Target sequence: MMEAVFPSRTYLSSDDLDMLTRIFADHCQAFRIPAGPEQDDVARLIMVLFISGTDDADDIRAALTASRPVH

Starting nanobody sequence: QVQLVESGGGLVQAGGSLRLACIASGRTDFIGDMAWFRQAPGKEREFVAAINLRGGSTYYGESVKGRFTISRDNAKNTVYLQMNRLKPEDTAVYFCAAVFPFIGISVDPEGYSFWGQGTQVTVSS

A model of the two together, with the target as the first chain:
Amino acid sequence: MMEAVFPSRTYLSSDDLDMLTRIFADHCQAFRIPAGPEQDDVARLIMVLFISGTDDADDIRAALTASRPVH
Amino acid sequence: QVQLVESGGGLVQAGGSLRLACIASGRTDFIGDMAWFRQAPGKEREFVAAINLRGGSTYYGESVKGRFTISRDNAKNTVYLQMNRLKPEDTAVYFCAAVFPFIGISVDPEGYSFWGQGTQVTVSS
């Protein structure tokens, strides 16, 4: 069971990493998210989404936006 | 949760060598680029070396360039620091650090999300 939690021999492909890096950078810039814990939370959410099967860039971007507080 | 645990520190004579290891456990899928920092008594934490997630790019502080080599074995979730031609000035607590995959390497300790507890390296003259 624990081995399935860590398909740890499955690293991000170069294309996956490029896509996720772009999503991260664009989101943090758009919302002016400062370095530190808040950016860590964004990075964590991106990884959770991707590992759990959300691998479409638009879907990930939508999920990040939906996770933000609303005024 | 991510845990980083350093090992391999100790006492060595000047000119000697040590190999540090940092083993990551827990949510290792959150770990991207990794680095070593060191802190001598009364000094600020200093960047030593870093390696990108895939291991193809390495970076070194000027004071250790040519003497230290960083490497990683992603199958073992381990990063290493081979320290050669050690000097008394290398005496410090050495810390392993990491960022999420999307956060790049920095010489600033504030740029890192995950930290180990440190391992003492002492170089006698």

The target was a DUF982 domain-containing protein from Mesorhizobium. The site comprised a largely hydrophobic helical surface (S14, L17, L20, T21, F24, D40, A43, R44, I46, M47 and I51) and neighboring loops (R9–L12, A35 and G36). All structures and binding outcomes described here were computed, not measured. Residues are numbered sequentially along each chain, without an antibody numbering scheme.

In the starting nanobody, CDR3 residues F100–I103 lay mainly against the target helices, and S113 hydrogen-bonded to target D40. CDR1 contributed packing through D29 and F30, while R54 of CDR2 hydrogen-bonded to the backbone of target L12. Each set of mutations was made in the best design so far, termed the working design, and compared with it.

## Design 1: D29L and L53W

When D29L and L53W were made, binding was predicted to be better. Binder D29 had packed only against target I51, whereas leucine also reached T10, Y11, L12 and M47. In CDR2, L53 had lacked a steady contact, and tryptophan rested on target L12 and L17. Binder F100 also traded target D40 for M47. Both mutations probably buried more nonpolar surface, although their contributions were not separated. This became the working design.

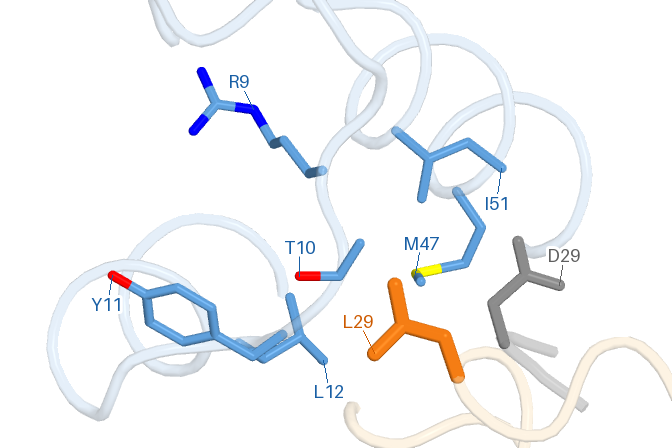
D29L beside target R9–L12, M47 and I51, with the old side chain in gray, the new one in orange and target residues in blue. Only one of the repeated predictions is pictured each time, with dashes for its possible hydrogen bonds; the discussion ignores those that don't recur across predictions.

## Design 2: R27K and F102S

With R27K and F102S in place, the binder was expected to bind far worse. Binder R27 had only grazed target V48, but F102 had sat among L20, T21, F24, A43, I46 and M47. No reliable pose emerged. Replacing that ring with a small polar group was the likelier cause, and the pair was dropped.

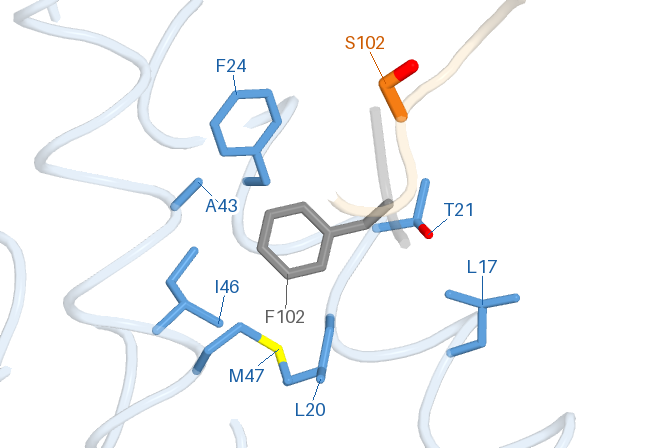
F102S laid onto the earlier pose, among target L17, L20, T21, F24, A43, I46 and M47.

## Design 3: I103L

Against the target, I103L made for a worse binder in the prediction. Leucine packed on target F24 just as isoleucine had, so the contacts did not explain the loss. Isoleucine was retained.

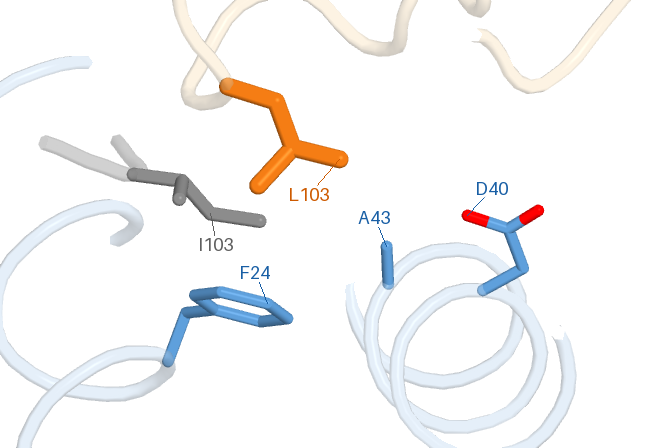
I103L with target F24, D40 and A43.

## Design 4: I103F

Once I103F was introduced, modelled binding became weaker. The ring kept the contact with target F24 and extended to Q39, but the added reach brought no benefit, suggesting that this position did not reward bulk. The mutation was discarded.

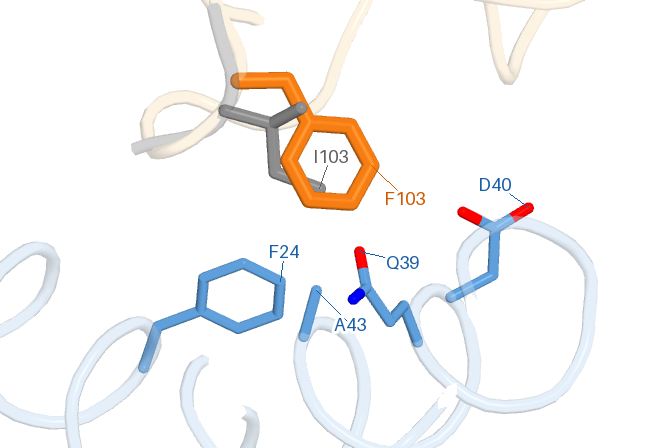
I103F with target F24, Q39, D40 and A43.

## Design 5: W53Y and P101Y

The W53Y/P101Y variant was predicted to lower affinity. Both original residues had packed on target L12, and W53 on L17 as well. The variant could not be placed confidently. Losing proline may have loosened CDR3 next to F102, but the smaller ring at 53 could also have mattered. Neither mutation was kept.

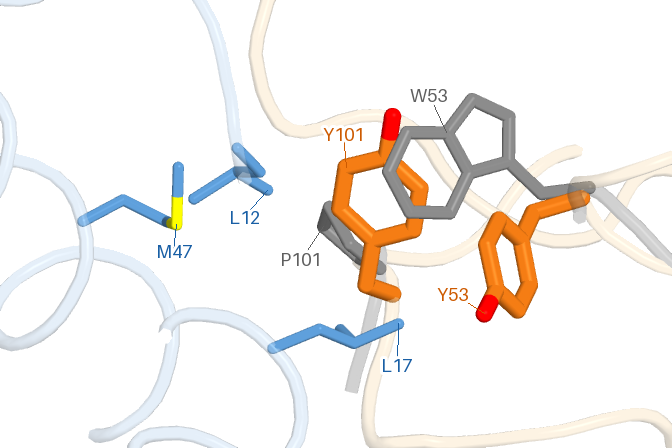
P101Y and W53Y laid onto the earlier pose, near target L12, L17 and M47.

## Design 6: W53I and F100S

When W53I and F100S were made, predicted binding was comparable. Isoleucine lost tryptophan's hold on target L12 and L17. Serine gave up phenylalanine's packing on target A43, R44 and M47, but hydrogen-bonded to D40. Binder F30, F102 and I103 gained contacts, while R54 left target S14 and P101 left L12. These gains and losses may have balanced, and the working design was unchanged.

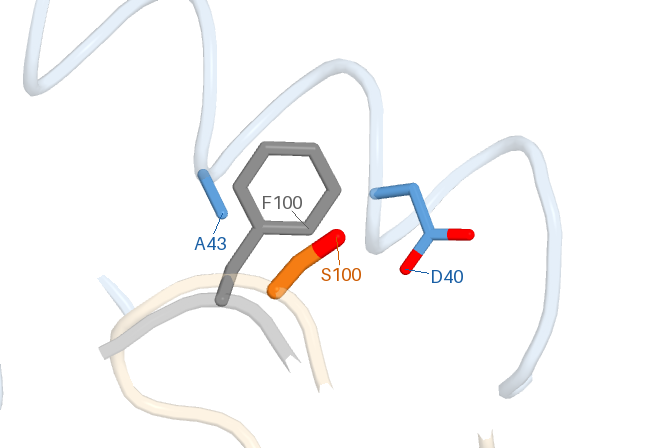
F100S with target D40 and A43, the old binder laid onto the new pose.

## Design 7: R54S and F100K

With R54S and F100K in place, the binder was computed to bind far worse. Binder R54 had hydrogen-bonded to target S14 and lain along L17, while F100 had covered A43, R44 and M47. No dependable pose was found. Serine may have been too short at 54, and lysine may have been repelled by target R44. Both were rejected.

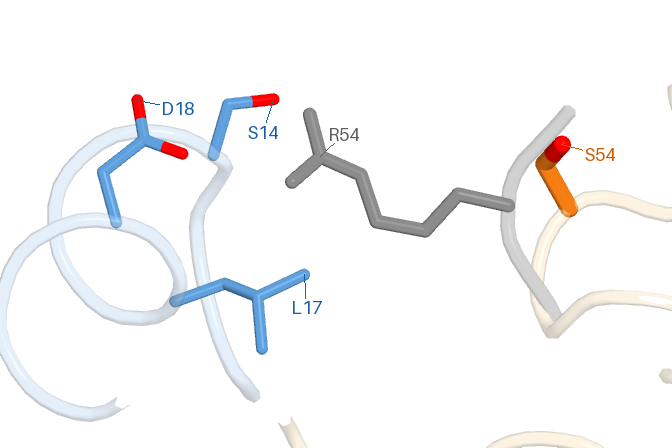
R54S laid onto the earlier pose, beside target S14, L17 and D18.

## Design 8: W53L and F114N

Together, W53L and F114N made for a worse predicted binder. The first removed the ring lying on target L12 and L17, and the second replaced a CDR3 residue that merely brushed target R44. The pose was uncertain, and the loss could not be assigned to either mutation. Neither was carried forward.

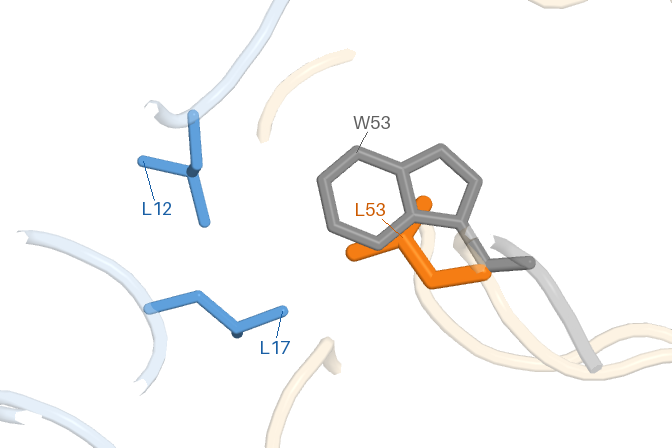
W53L with target L12 and L17.

## Design 9: F114L

Once F114L was introduced, expected binding became far weaker. No confident complex was obtained, and the marginal contact of F114 with target R44 could hardly account for that. The ring may instead have supported the conformation of CDR3. It was retained.

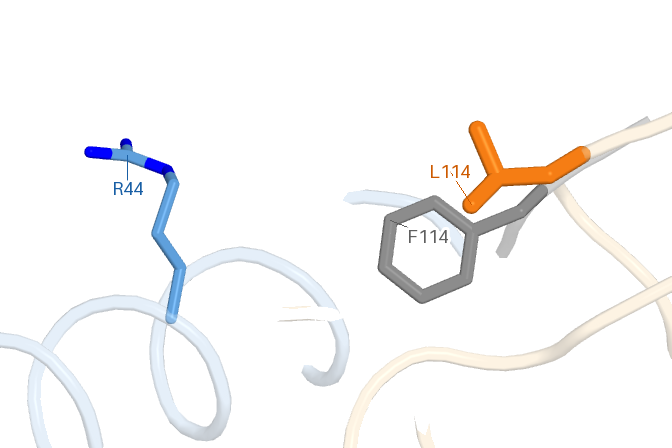
F114L with target R44.

## Design 10: R54Y and F102P

The R54Y/F102P variant was predicted to lower affinity greatly. It replaced both the arginine contacting target S14 and L17 and the ring seated between the target helices, leaving the pose unresolved. Proline could plausibly neither fill that space nor preserve the loop's backbone shape. The pair was dropped.

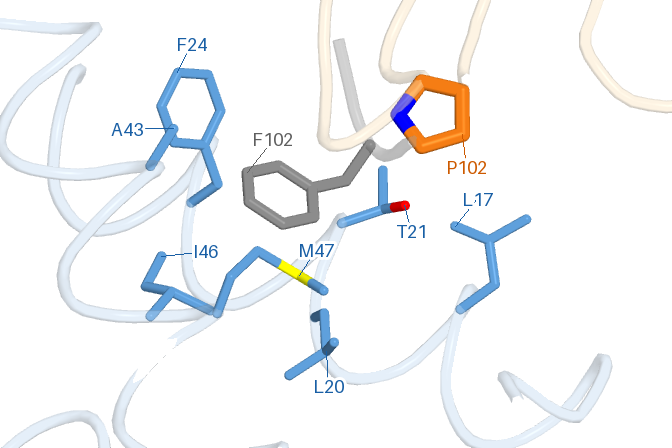
F102P laid onto the earlier pose, among target L17, L20, T21, F24, A43, I46 and M47.

## Design 11: W53K

When W53K was made, binding was predicted to be poorer. Lysine made no steady contact where tryptophan had covered target L12 and L17. Binder R54 exchanged its hydrogen bond to target S14 for a salt bridge with D18, and F100 moved from M47 to D40. The salt bridge apparently did not offset the lost packing, and tryptophan stayed.

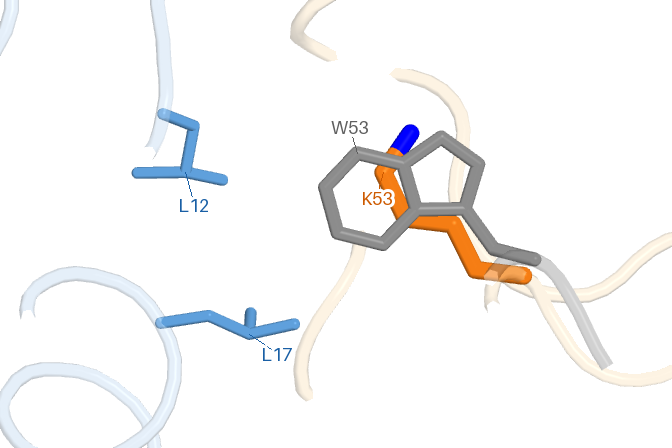
W53K with target L12 and L17.

## Design 12: F102V

With F102V in place, the binder was expected to bind far worse. As in the serine and proline variants, no reliable pose remained. This single mutation suggested that hydrophobicity alone was insufficient, and that spanning target L20, F24, I46 and M47 required a large side chain. It was rejected.

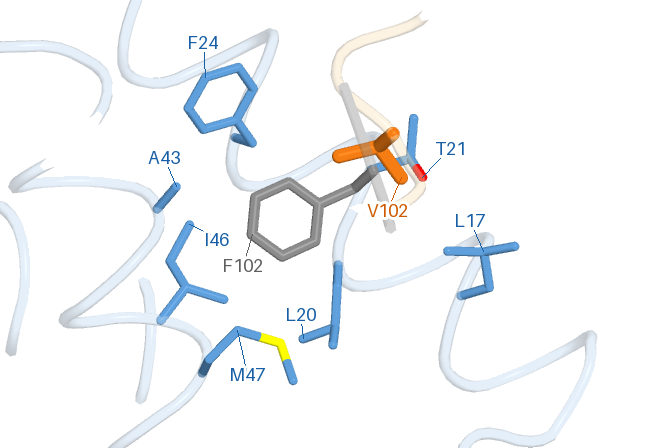
F102V laid onto the earlier pose, among target L17, L20, T21, F24, A43, I46 and M47.

## Design 13: I103V

Against the target, I103V made for a better binder in the prediction. Valine kept the same contact with target F24. Given the leucine and phenylalanine results, a compact, β-branched side chain may have fitted best, though the contacts alone did not show why. This became the working design.

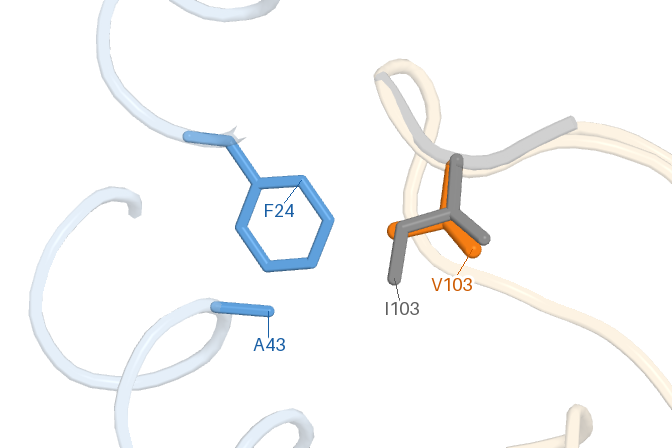
I103V with target F24 and A43.

## Design 14: R54Y and V99A

Once R54Y and V99A were introduced, modelled binding became weaker. Tyrosine still packed on target L17 but lacked arginine's hydrogen bond to S14. Binder position 99 made no steady contact before or after, while E110 settled against target A35 and G36. The lost bond was a plausible cause, although V99A could have acted indirectly. Neither was kept.

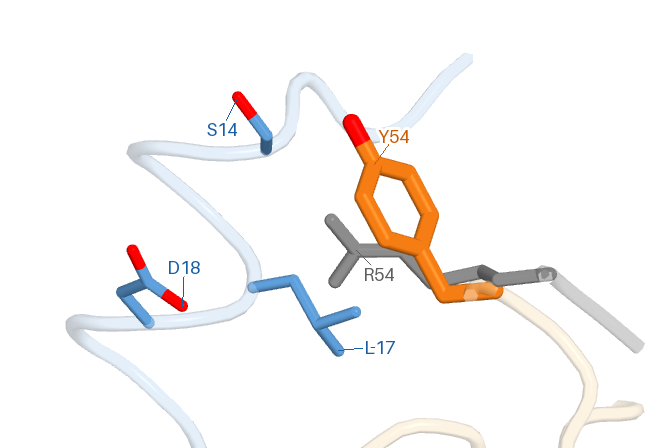
R54Y with target S14, L17 and D18.

## Design 15: E110L and G111S

The E110L/G111S variant was predicted to enhance affinity. Binder E110 had only skimmed target A35 and G36, whereas L110 packed on A35 and formed a backbone-to-backbone hydrogen bond with G36. S111 lightly touched A35, where glycine had made no steady contact. Leucine probably suited this uncharged loop better than glutamate, but serine may also have helped by stiffening CDR3. Both entered the working design.

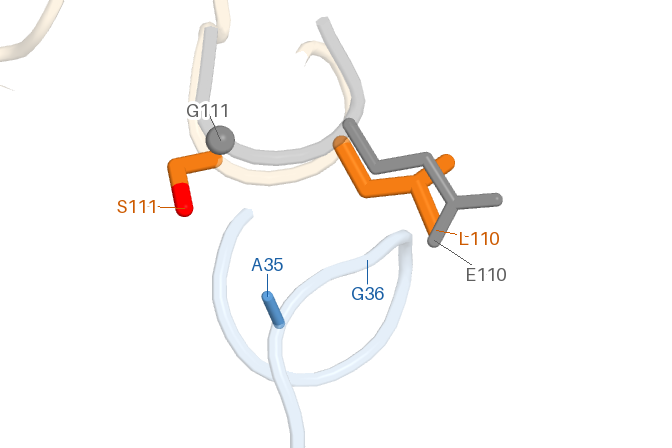
E110L and G111S with target A35 and G36.

## Design 16: G32N and D108M

When G32N and D108M were made, predicted binding was far poorer. N32 formed a backbone hydrogen bond with target R9 where glycine had lacked steady contact, and M108 lost aspartate's faint contact with target A35. Binder F30 and W53 gained packing, but hydrogen bonds from R54, L110 and S113 to target S14, G36 and R44, respectively, disappeared. Those losses may have outweighed the gains, and the pair was dropped.

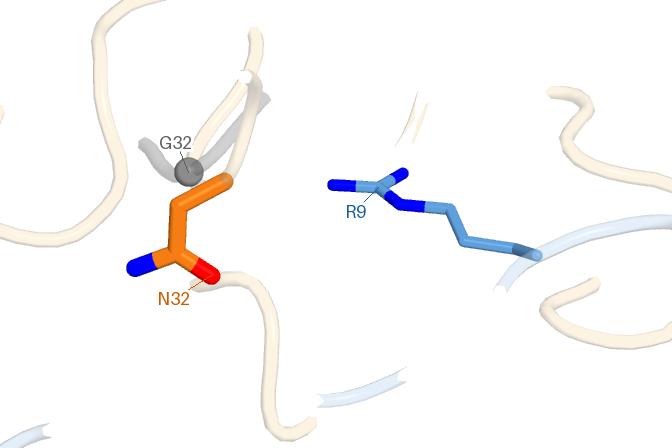
G32N with target R9.

## Design 17: G32N

With G32N alone in place, the binder was again computed to bind far worse. Asparagine made no steady contact, yet the pose shifted and binder R54 lost target S14 and L17. Glycine may have allowed a CDR1 conformation or close approach that asparagine disturbed, so that this mutation could by itself explain the previous result. Glycine was retained.

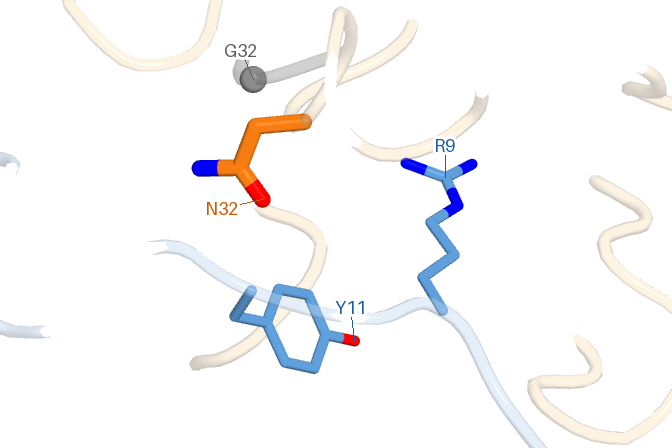
G32N with target R9 and Y11.

## Design 18: L29S

Against the target, L29S made for a far worse predicted binder. Serine hydrogen-bonded to the backbone of target T10 but gave up leucine's packing on T10, Y11, L12 and M47. The R54 and L110 hydrogen bonds were also lost, despite new contacts near target G36 and P37. Together with the starting aspartate, this pointed to a need for nonpolar bulk at 29. Leucine stayed.

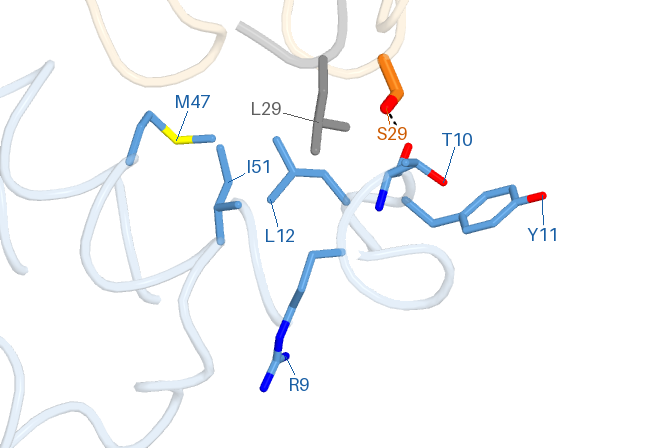
L29S with target R9–L12, M47 and I51.

## Design 19: F30Y

Once F30Y was introduced, expected binding became neither tighter nor weaker. Tyrosine packed on target M47 and I51 as phenylalanine had, and binder L29 regained I51. The hydroxyl appeared to be tolerated without benefit, and the mutation was not adopted.

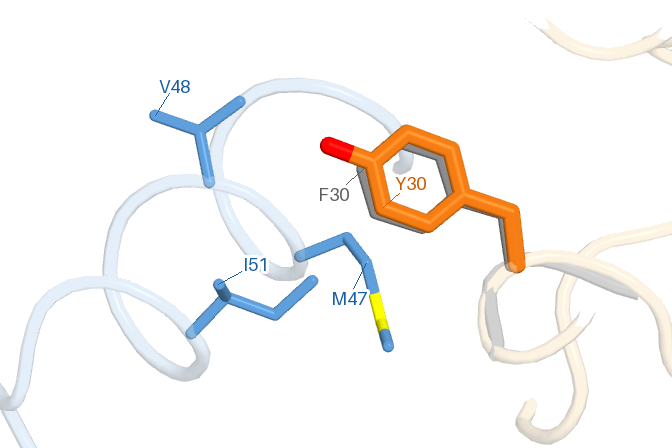
F30Y with target M47, V48 and I51.

## Final design and binding preferences

Design 15 was the best overall, carrying D29L, L53W, I103V, E110L and G111S. It was predicted to bind far better than the starting nanobody, with moderate confidence in the modelled interface.

Final sequence: QVQLVESGGGLVQAGGSLRLACIASGRTLFIGDMAWFRQAPGKEREFVAAINWRGGSTYYGESVKGRFTISRDNAKNTVYLQMNRLKPEDTAVYFCAAVFPFVGISVDPLSYSFWGQGTQVTVSS

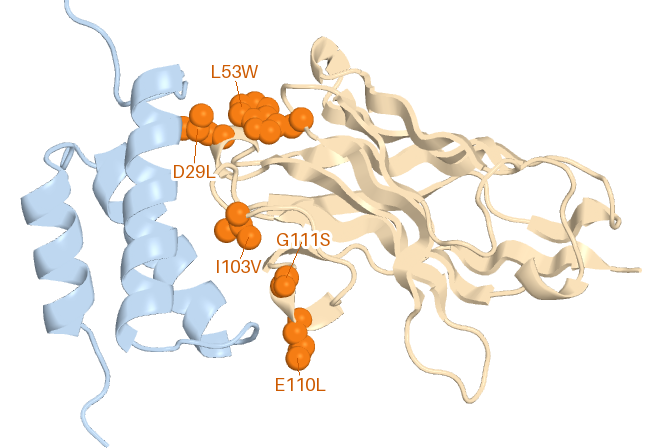
The final complex, with the target in pale blue, the binder in pale orange and side chains that differ from the start as orange spheres.

The predictions favored a hydrophobic interface centered on a large ring at binder position 102, between the target helices, with a compact valine at 103 against target F24. In CDR1, they favored leucine at 29 against target T10–L12 and M47, and accepted either phenylalanine or tyrosine at 30. L110, tested only with S111, suited the target's A35–G36 loop. Hydrogen bonds from binder R54 to target S14, and from S113 to D40 and R44, accompanied this packing.

Tryptophan was preferred to lysine at binder position 53, although its packing was not steady in the final model. F100 and P101 covered target A43, R44, M47 and L12, but were never varied alone, and W53 and F100 could be replaced together at little predicted cost. The predictions disfavored shrinking F102, placing a small polar residue at 29, using leucine or phenylalanine at 103, and replacing G32 or F114, even though those last two made little or no direct contact with the target.